# Antibody substitutions on the helical surface of a histidine kinase

The antibody Fv studied here covers a helical surface of a histidine kinase from Rhodospirillales, where leucines, valines and a methionine lie among arginines and small polar residues. The target sequence may represent just one domain of the protein.

Target sequence: MTRILLSSANPSGKRTEEILSEIRSDLLVRMVGYGQDPRREMRAILDNNVRILGLLTEAIRLAEENSRVLDQG

Starting antibody: VH: EVQLVESGGGLVQPGRSLRLSCAASGFTFDDYFMNWVRQAPGKGLEWVSGILSKSGFISYADSVQGRFTISRDNGKNSLYLQMNSLRAEDTALYFCAKTEGGRGLLGGMDVWGQGTMVTVSS VL: QSELTQPRSVSGSPGQSVTISCTGSSSNIGFGLYVHWYQQHPGKAPKLLISGNSNRPSGVPDRFSGSKSGNTASLTISGLQAEDEADYYCQSLDTYNVVHVFGTGTDVTVL

Folding the sequences together gives this model.
């Protein structure tokens, strides 16, 4: 039984891609603040967050693929 | 000096493919988000796709998703756009553009090439 | 695909000020992301004119200024000169699919 994700046992849950997309949007707002901070260590944090953004984007693509397959059947 | 030079444009029939290249020089290519932007004759600018190699981040405009593939070869300082299933609506001057550093993909595009023309017509 | 709305054209006499609006939505300009502005002369590639809402890149005259409030960004050209006759585009990231969107473009005419 899932606790967060949509399922027959949790019909009020969210799809994986919906949750990840919300996180990605929040990350983008945080990156605005990081880009305005001139400290050297904040540049490293920005670089890590760009990598996280890429990983989230790929994870969302895969989750959408799964949802498309499951919705067909 | 920082330069971007596009190539590979031409006249192609609908449904065919074309591959664009952009040669970069004068900066550390691997560090920057790179973009393709197109402009149909007499029309405005339309962002097509962008890539940051270290993160694997890639994004596409809805109008080209599934048909176009962006890639880069950091060893050759080159950006590419593979355009499949071309349509008349893809007719445009295609620019390569570099995003300014320090803001990831959120910066402005501070260096542009002069563009390569793609015409999709029967 | 989303786009940012700009007036089709604005005009002014030399020495006057003109302002170009750029209106988006809560998923782009209103979300709090940066707005950038580009100048494009006929037959030329665009040039970055304003980055990060209001920052002028090196070599851009101080008569160009940008601002942002809510869903709207503005570019002001004070002391209009003949060479400012060009097309101007705004641009922002849209959070829906993490895509960049340009404005519809504004033709500035110097009378």
């Amino acid at each position: 039984m899932t606790r967060i994700l949509l399922s027959s046992a949790n019909p009020s849950g969210k799809r994986t891609e919906e949750i990840l997309s919300e996180i990605r949007s929040d990350l983008l707002v945080r990156m605005v603040g990081y880009g305005q901070d001139p400290r050297r260590e904040m540049r490293a944090i920005l670089d890590n967050n760009v990598r996280i953004l890429g990983l989230l984007t790929e994870a969302i693509r895969l989750a959408e693929e799964n949802s498309r397959v499951l919705d067909q059947g | 000096e920082v330069q971007l030079v596009e190539s590979g444009g031409g006249l192609v029939q609908p449904g065919r493919s074309l591959r664009l290249s952009c040669a970069a020089s004068g900066f550390t290519f691997d560090d920057y988000f790179m973009n393709w932007v197109r402009q149909a004759p007499g029309k405005g600018l339309e962002w097509v796709s962008g890539i940051l190699s270290k993160s694997g981040f890639i994004s596409y405009a809805d109008s080209v998703q599934g048909r176009f593939t962006i890639s880069r070869d950091n060893g050759k300082n080159s950006l590419y756009l593979q355009m499949n299933s071309l349509r008349a609506e893809d007719t445009a001057l295609y620019f390569c553009a570099k995003t300014e550093g320090g803001r990831g993909l959120l910066g402005g595009m501070d260096v542009w090439g002069q563009g390569t023309m793609v015409t999709v017509s029967s | 695909q989303s786009e940012l709305t700009q007036p089709r054209s604005v005009s002014g006499s030399p020495g006057q000020s003109v302002t170009i609006s750029c209106t988006g939505s809560s998923s782009n300009i209103g979300f709090g992301l940066y707005v950038h502005w580009y100048q494009q002369h006929p037959g030329k590639a665009p040039k970055l004119l304003i980055s990060g809402n209001s920052n002028r890149p090196s070599g851009v005259p101080d008569r160009f200024s940008g601002s942002k409030s809510g869903n709207t960004a503005s570019l002001t050209i004070s002391g209009l000169q003949a060479e400012d006759e060009a097309d101007y585009y705004c641009q922002s990231l849209d959070t829906y699919n993490v895509v960049h969107v340009f404005g519809t473009g504004t033709d500035v005419t110097v009378l």

All structures and effects on binding are computed from a model's assessment of the interface, and none is measured. Each trial is compared with the parent sequence, meaning the best design up to that point. Antibody residues are marked VH or VL, and all others belong to the target. Numbering runs sequentially along each chain.

## Trial 1

Does L to Y at VH position 106, together with G to A at VL position 32, make a stronger binder?

Prediction: No, a weaker one. In the parent sequence, VH L106 of CDR-H3 rests against target M31 and V32, while VL G32 of CDR-L1 grazes V32. The variant cannot be placed reliably on the target. Both substitutions add bulk near the same valine, so crowding is plausible, but neither can be blamed alone.

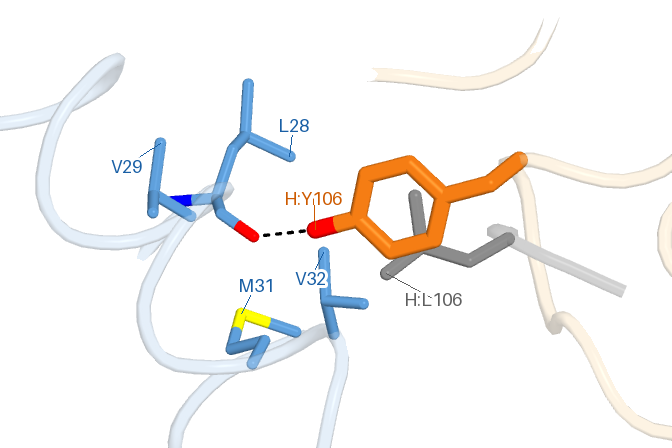
L to Y at VH position 106, with the old side chain in gray, the new one in orange, and target L28, V29, M31 and V32 in blue. The close-ups each come from a single predicted structure, whose polar contacts are dashed; some don't hold up in repeat predictions, and the text doesn't count them.

## Trial 2

Is binding preserved, improved or reduced following S to A at VH position 55 and L to F at VH position 105?

Prediction: Reduced. VH S55 originally lies against target V50 and R51, and VH L105 against L53. The pair removes a hydroxyl and introduces a rigid ring. Either could disturb the fit, and the variant's position is too uncertain to tell which.

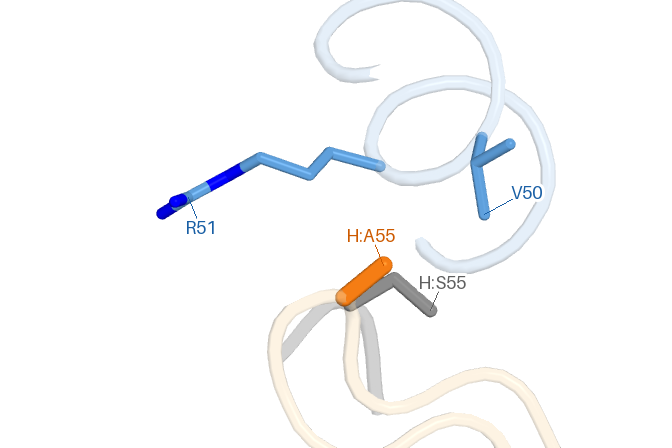
S to A at VH position 55 near target V50 and R51, with the variant overlaid on the parent's pose.

## Trial 3

True or false: the variant with G to D at VH position 56 and the parent sequence bind about equally?

Prediction: False; the variant binds worse. VH G56 in CDR-H2 has no consistent target contact, and the variant has no dependable binding geometry, so contacts do not explain the loss. A negative charge may be awkward in this part of the loop.

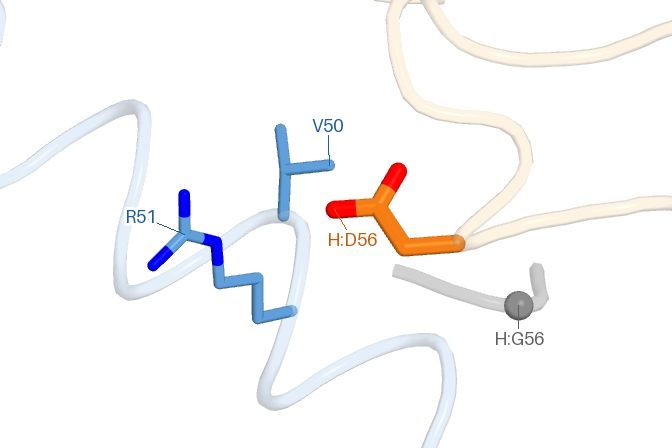
G to D at VH position 56, shown with target V50 and R51.

## Trial 4

Say F to H is introduced at VH position 57. Gain, loss or no real change in binding?

Prediction: Loss. The VH F57 ring lies across target L53, G54 and T57, and with histidine the model finds no convincing arrangement. Glycine leaves a shallow spot on a helix, which probably suits a nonpolar phenyl ring better than a smaller, more polar imidazole.

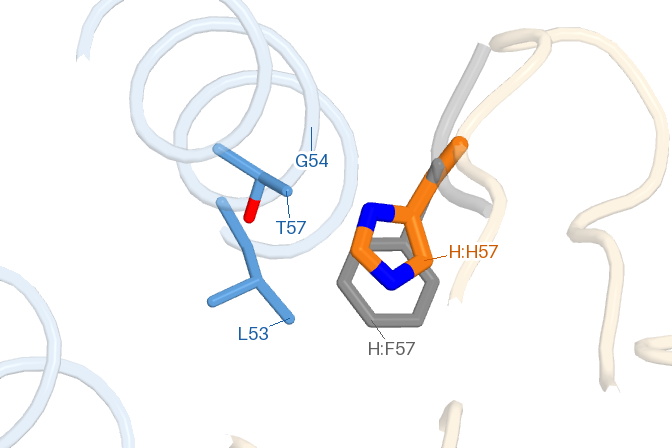
F to H at VH position 57 beside target L53, G54 and T57, with the variant superimposed on the parent's pose.

## Trial 5

How does a variant with F to V at VH position 57 and V to Y at VL position 98 fare against the parent sequence?

Prediction: It fares worse, so the starting antibody remains the parent. Before the change, VH F57 covers target L53, G54 and T57, and VL V98 sits against R24 and L28. The new contacts cannot be established. Valine may be too short at the first site, tyrosine too large at the second, or both.

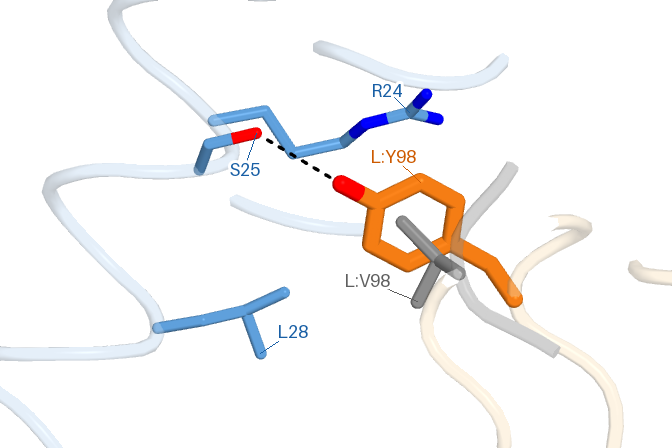
V to Y at VL position 98, with target R24, S25 and L28.

## Trial 6

Is the variant with F to A at VL position 31 a stronger binder?

Prediction: Yes, stronger, and it becomes the parent sequence. VL F31 presses on target S25 and V29, whereas alanine only brushes V29. Contacts appear elsewhere, however: backbone hydrogen bonds link VH K54 with R51 and VL T95 with S25, and VL Y34 meets Q36. Removing the ring seems to let the other loops settle against the target.

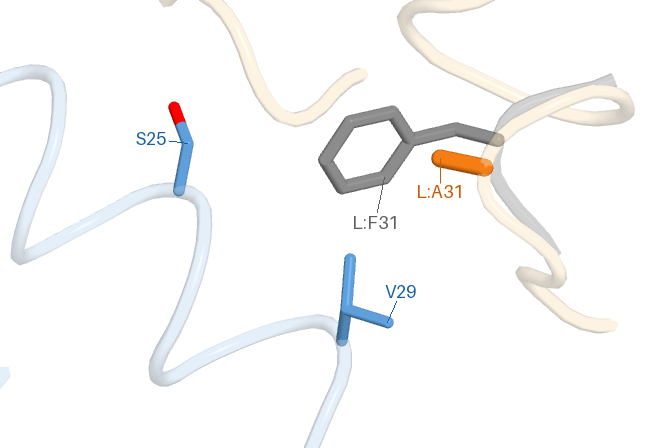
F to A at VL position 31, next to target S25 and V29.

## Trial 7

Is binding preserved, improved or reduced following Y to R at VL position 96?

Prediction: Improved, and the substitution is carried forward. VL Y96 in CDR-L3 only skims target R24 and S25. Arginine brings a backbone hydrogen bond with R24, although VL Y34 loses its packing against Q36. Since two arginines carry the same charge, the benefit more likely reflects local geometry than attraction between their side chains.

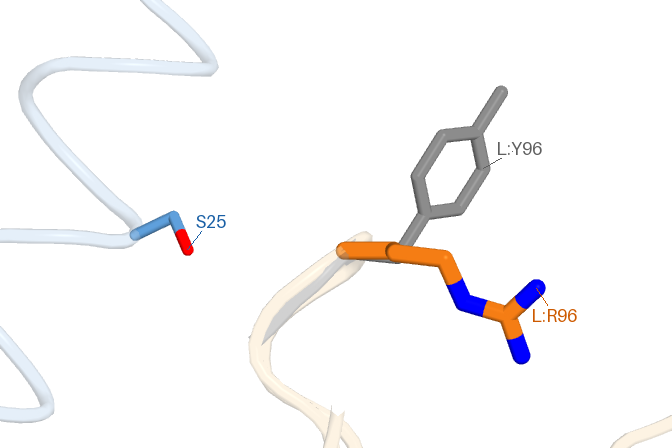
Y to R at VL position 96, shown with target S25.

## Trial 8

True or false: the variant with R to V at VH position 103 and the parent sequence bind about equally?

Prediction: True, about equally, and the parent is kept. Both side chains make only glancing contact with target G35 and L46, suggesting that the positive charge contributes little. The hydrogen bond from VL Y34 to the backbone of target V32 disappears without an evident net cost.

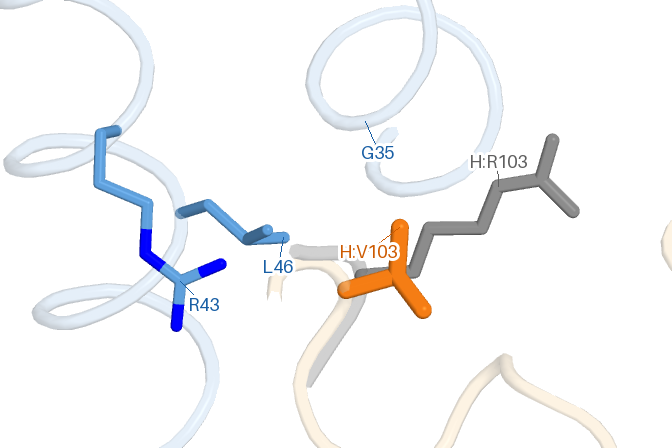
R to V at VH position 103, with target G35, R43 and L46.

## Trial 9

Say T to Y is introduced at VL position 95. Gain, loss or no real change?

Prediction: Loss. VL T95 sits against target S25 and hydrogen-bonds to it. Tyrosine has a backbone hydrogen bond with S25 and extends the packing to L28 and V29. VH F57 also gains contact with target T57, and VH L105 with L53, but VL L33 loses L28. The large ring may displace a useful neighbor, so broader contact need not mean a better fit.

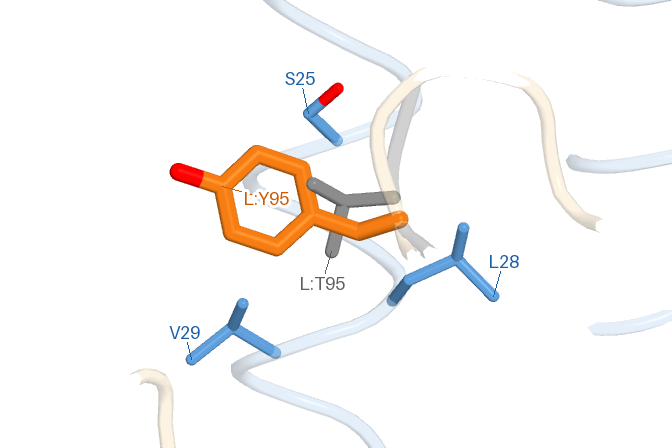
T to Y at VL position 95, beside target S25, L28 and V29.

## Trial 10

How does G to A at VH position 102 fare compared with the parent sequence?

Prediction: It fares about equally and is not adopted. VH G102 lightly touches target G35, R43 and L46, while alanine makes no lasting contact. These marginal interactions appear dispensable.

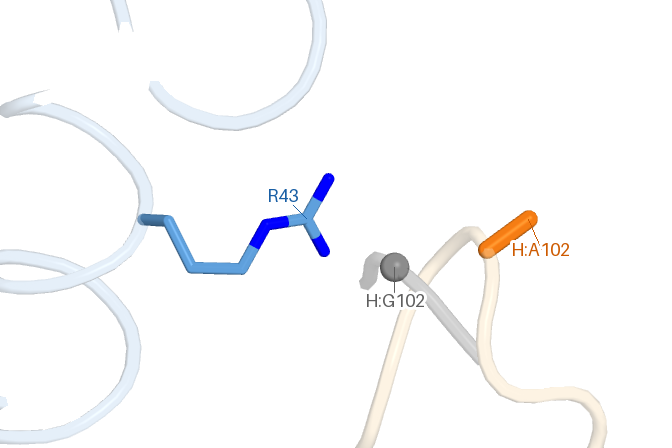
G to A at VH position 102, shown with target R43.

## Trial 11

Is the variant with K to Q at VH position 54 a stronger binder?

Prediction: No, it binds about as well, and lysine stays. In the current parent, VH K54 just reaches target R51, and glutamine has no regular partner. The lysine's charge therefore seems to matter little.

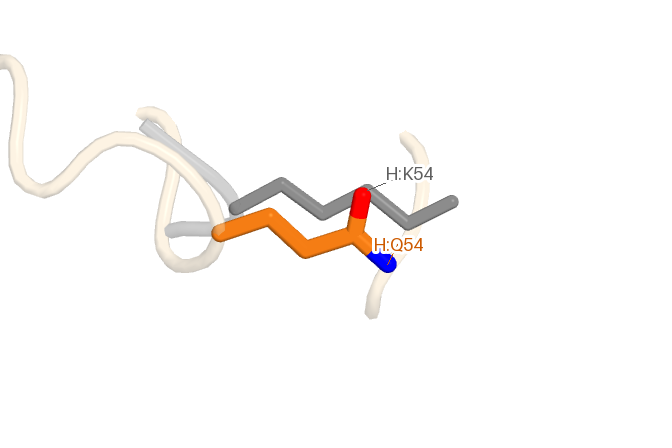
K to Q at VH position 54, with no target residue near enough to be drawn.

## Trial 12

Is binding preserved, improved or reduced following T to V at VL position 95?

Prediction: Greatly reduced. VL T95 both contacts and hydrogen-bonds to target S25, while the valine variant cannot be positioned with confidence. Valine has nearly the shape of threonine, with a methyl in place of the hydroxyl. This points to the hydroxyl, and probably its bond with S25, as the important feature.

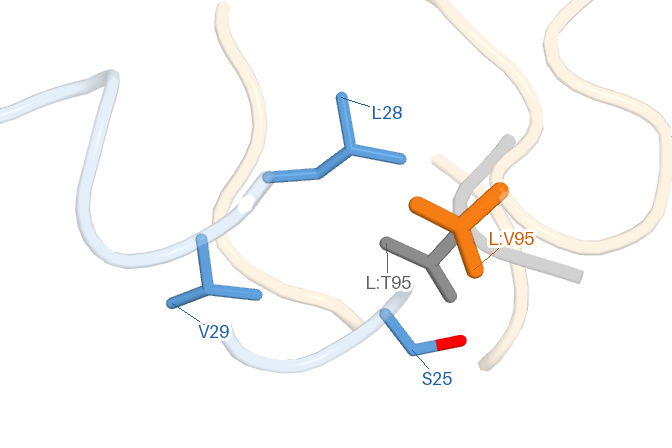
T to V at VL position 95, with target S25, L28 and V29.

## Trial 13

True or false: combining S to I at VH position 55 with F to T at VH position 57 leaves binding about equal to the parent's?

Prediction: False; the variant binds worse. VH S55 lies against target V50 and R51, but isoleucine merely grazes target L55. VH F57 covers L53 and G54, but threonine holds no stable contact. CDR-H2 appears to lose its grip on this helix, though each substitution's share is unknown.

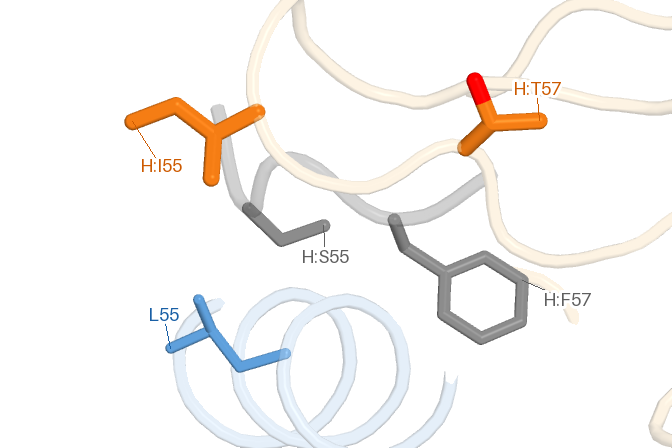
S to I at VH position 55 and F to T at VH position 57 near target L55, with the parent overlaid on the variant's pose.

## Trial 14

Say K to R at VH position 54 is combined with G to L at VL position 32. Gain, loss or no real change?

Prediction: A large loss. VH K54 and VL G32 only brush target R51 and V32, respectively, and the variant yields no trustworthy complex. Replacing glycine with leucine is the more drastic change and could crowd or reshape CDR-L1, but neither substitution is tested alone.

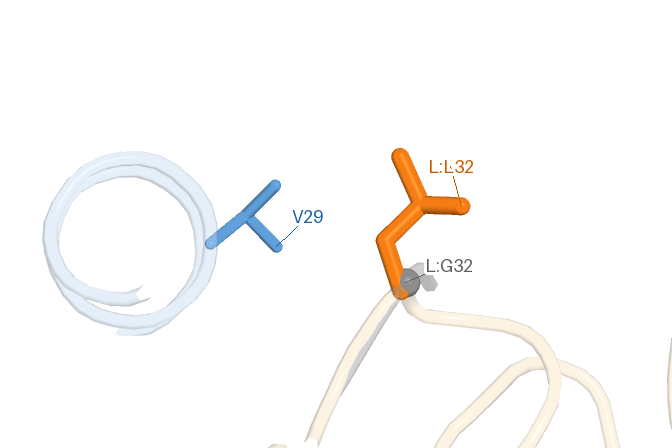
G to L at VL position 32, shown with target V29.

## Trial 15

How does R to F at VH position 103 fare compared with the parent sequence?

Prediction: About equally, so the parent is unchanged. Where arginine skims target G35 and L46, phenylalanine settles against G35, and VH F57 picks up V50. With arginine, valine and phenylalanine performing alike, this position appears tolerant of varied chemistry.

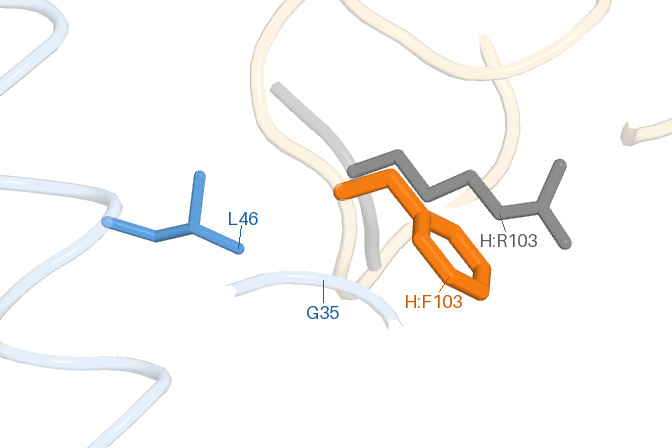
R to F at VH position 103, beside target G35 and L46.

## Trial 16

Does L to S at VH position 52, together with Y to L at VL position 34, make a stronger binder?

Prediction: Yes, stronger, and both enter the parent sequence. VL L34 keeps the tyrosine's packing against target V32 but lacks its hydrogen bond to that residue's backbone. VH S52 scarcely reaches V50, on which the leucine rests in the parent, and VH S55 loses its packing with V50 and R51. Meanwhile, VH F57 gains V50, VH R103 gains G35 and VH L105 gains L53. The smaller side chains may allow the loops to repack, with the credit belonging to the pair.

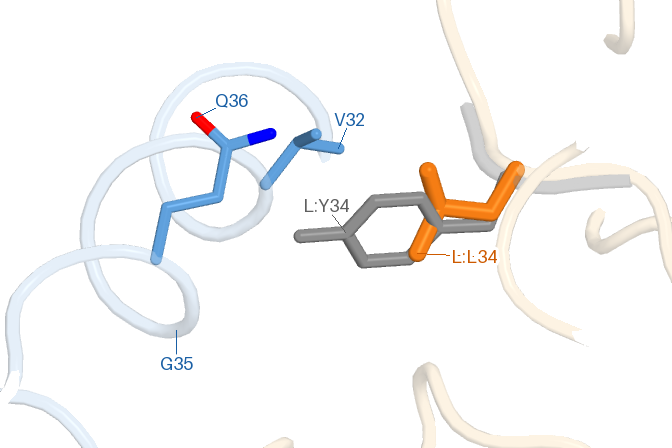
Y to L at VL position 34, with target V32, G35 and Q36.

## Trial 17

Is binding preserved, improved or reduced following F to Y at VH position 57?

Prediction: Reduced. Tyrosine retains the phenylalanine's contacts with target L53 and G54 but loses V50, and a new contact between VH L106 and L28 does not compensate. The added hydroxyl may be unwelcome on this nonpolar patch.

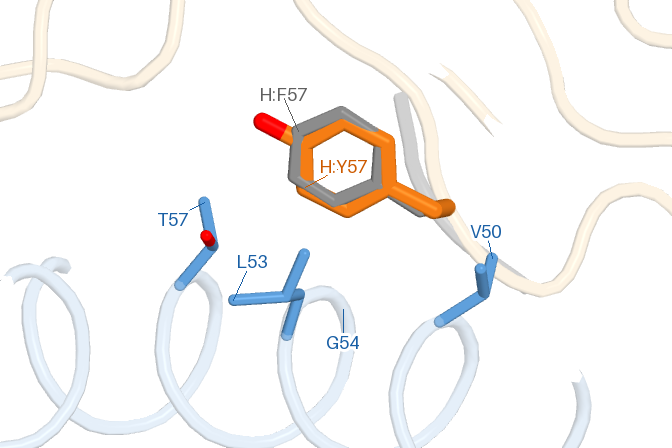
F to Y at VH position 57, beside target V50, L53, G54 and T57.

## Trial 18

True or false: the variant with G to N at VH position 56 and the parent sequence bind about equally?

Prediction: True, and glycine is retained. VH G56 lightly touches target V50, R51, G54 and L55. Asparagine leans on R51, while VH F57 loses V50, perhaps an even trade. Glycine thus seems inessential here, and the earlier loss with aspartate may reflect its charge or the different parent.

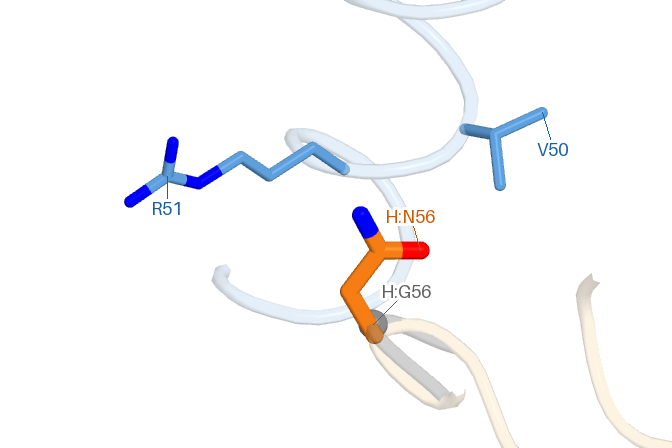
G to N at VH position 56, with target V50 and R51.

## Which design comes out best?

The best design carries L to S at VH position 52, F to A at VL position 31, Y to L at VL position 34 and Y to R at VL position 96. It is predicted to bind far better than the starting antibody, with moderate confidence in the modelled interface.

Final antibody: VH: EVQLVESGGGLVQPGRSLRLSCAASGFTFDDYFMNWVRQAPGKGLEWVSGISSKSGFISYADSVQGRFTISRDNGKNSLYLQMNSLRAEDTALYFCAKTEGGRGLLGGMDVWGQGTMVTVSS VL: QSELTQPRSVSGSPGQSVTISCTGSSSNIGAGLLVHWYQQHPGKAPKLLISGNSNRPSGVPDRFSGSKSGNTASLTISGLQAEDEADYYCQSLDTRNVVHVFGTGTDVTVL

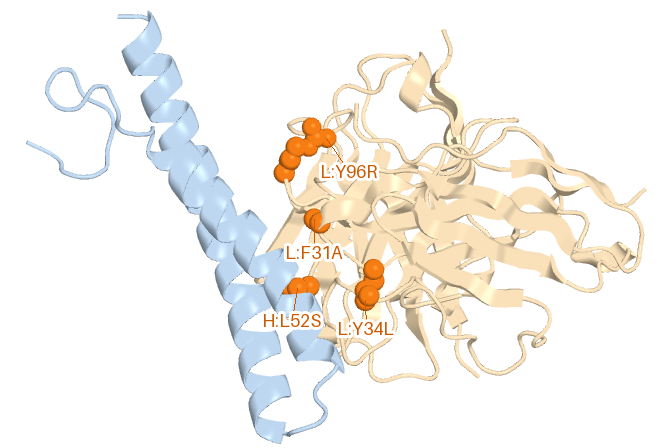
The whole final complex, with the target in pale blue, the antibody in pale orange and side chains that differ from the start as orange spheres.

## What does this target want from a binder?

The predictions favor nonpolar side chains over the exposed helices. Target L28 is surrounded by VL L33, VL L93, VL V98 and VH L105, which also reaches L53. VH L106 covers M31, and VL L34 covers V32. Over target V50, L53 and G54, phenylalanine at VH position 57 is preferred to the more polar histidine or tyrosine.

Near target R24 and S25, they favor the small hydroxyl-bearing VL T95, along with VL R96 and its backbone hydrogen bond. Less bulk is favored at VL position 31 and, as a pair, at VH position 52 and VL position 34. VH position 103, beside target G35, accepts quite different side chains.

The predictions argue against valine or tyrosine at VL position 95 and aspartate at VH position 56. Enlarging VL G32, or placing aromatic rings at VH positions 105 and 106 or VL position 98, also warrants caution, although that evidence comes only from paired substitutions.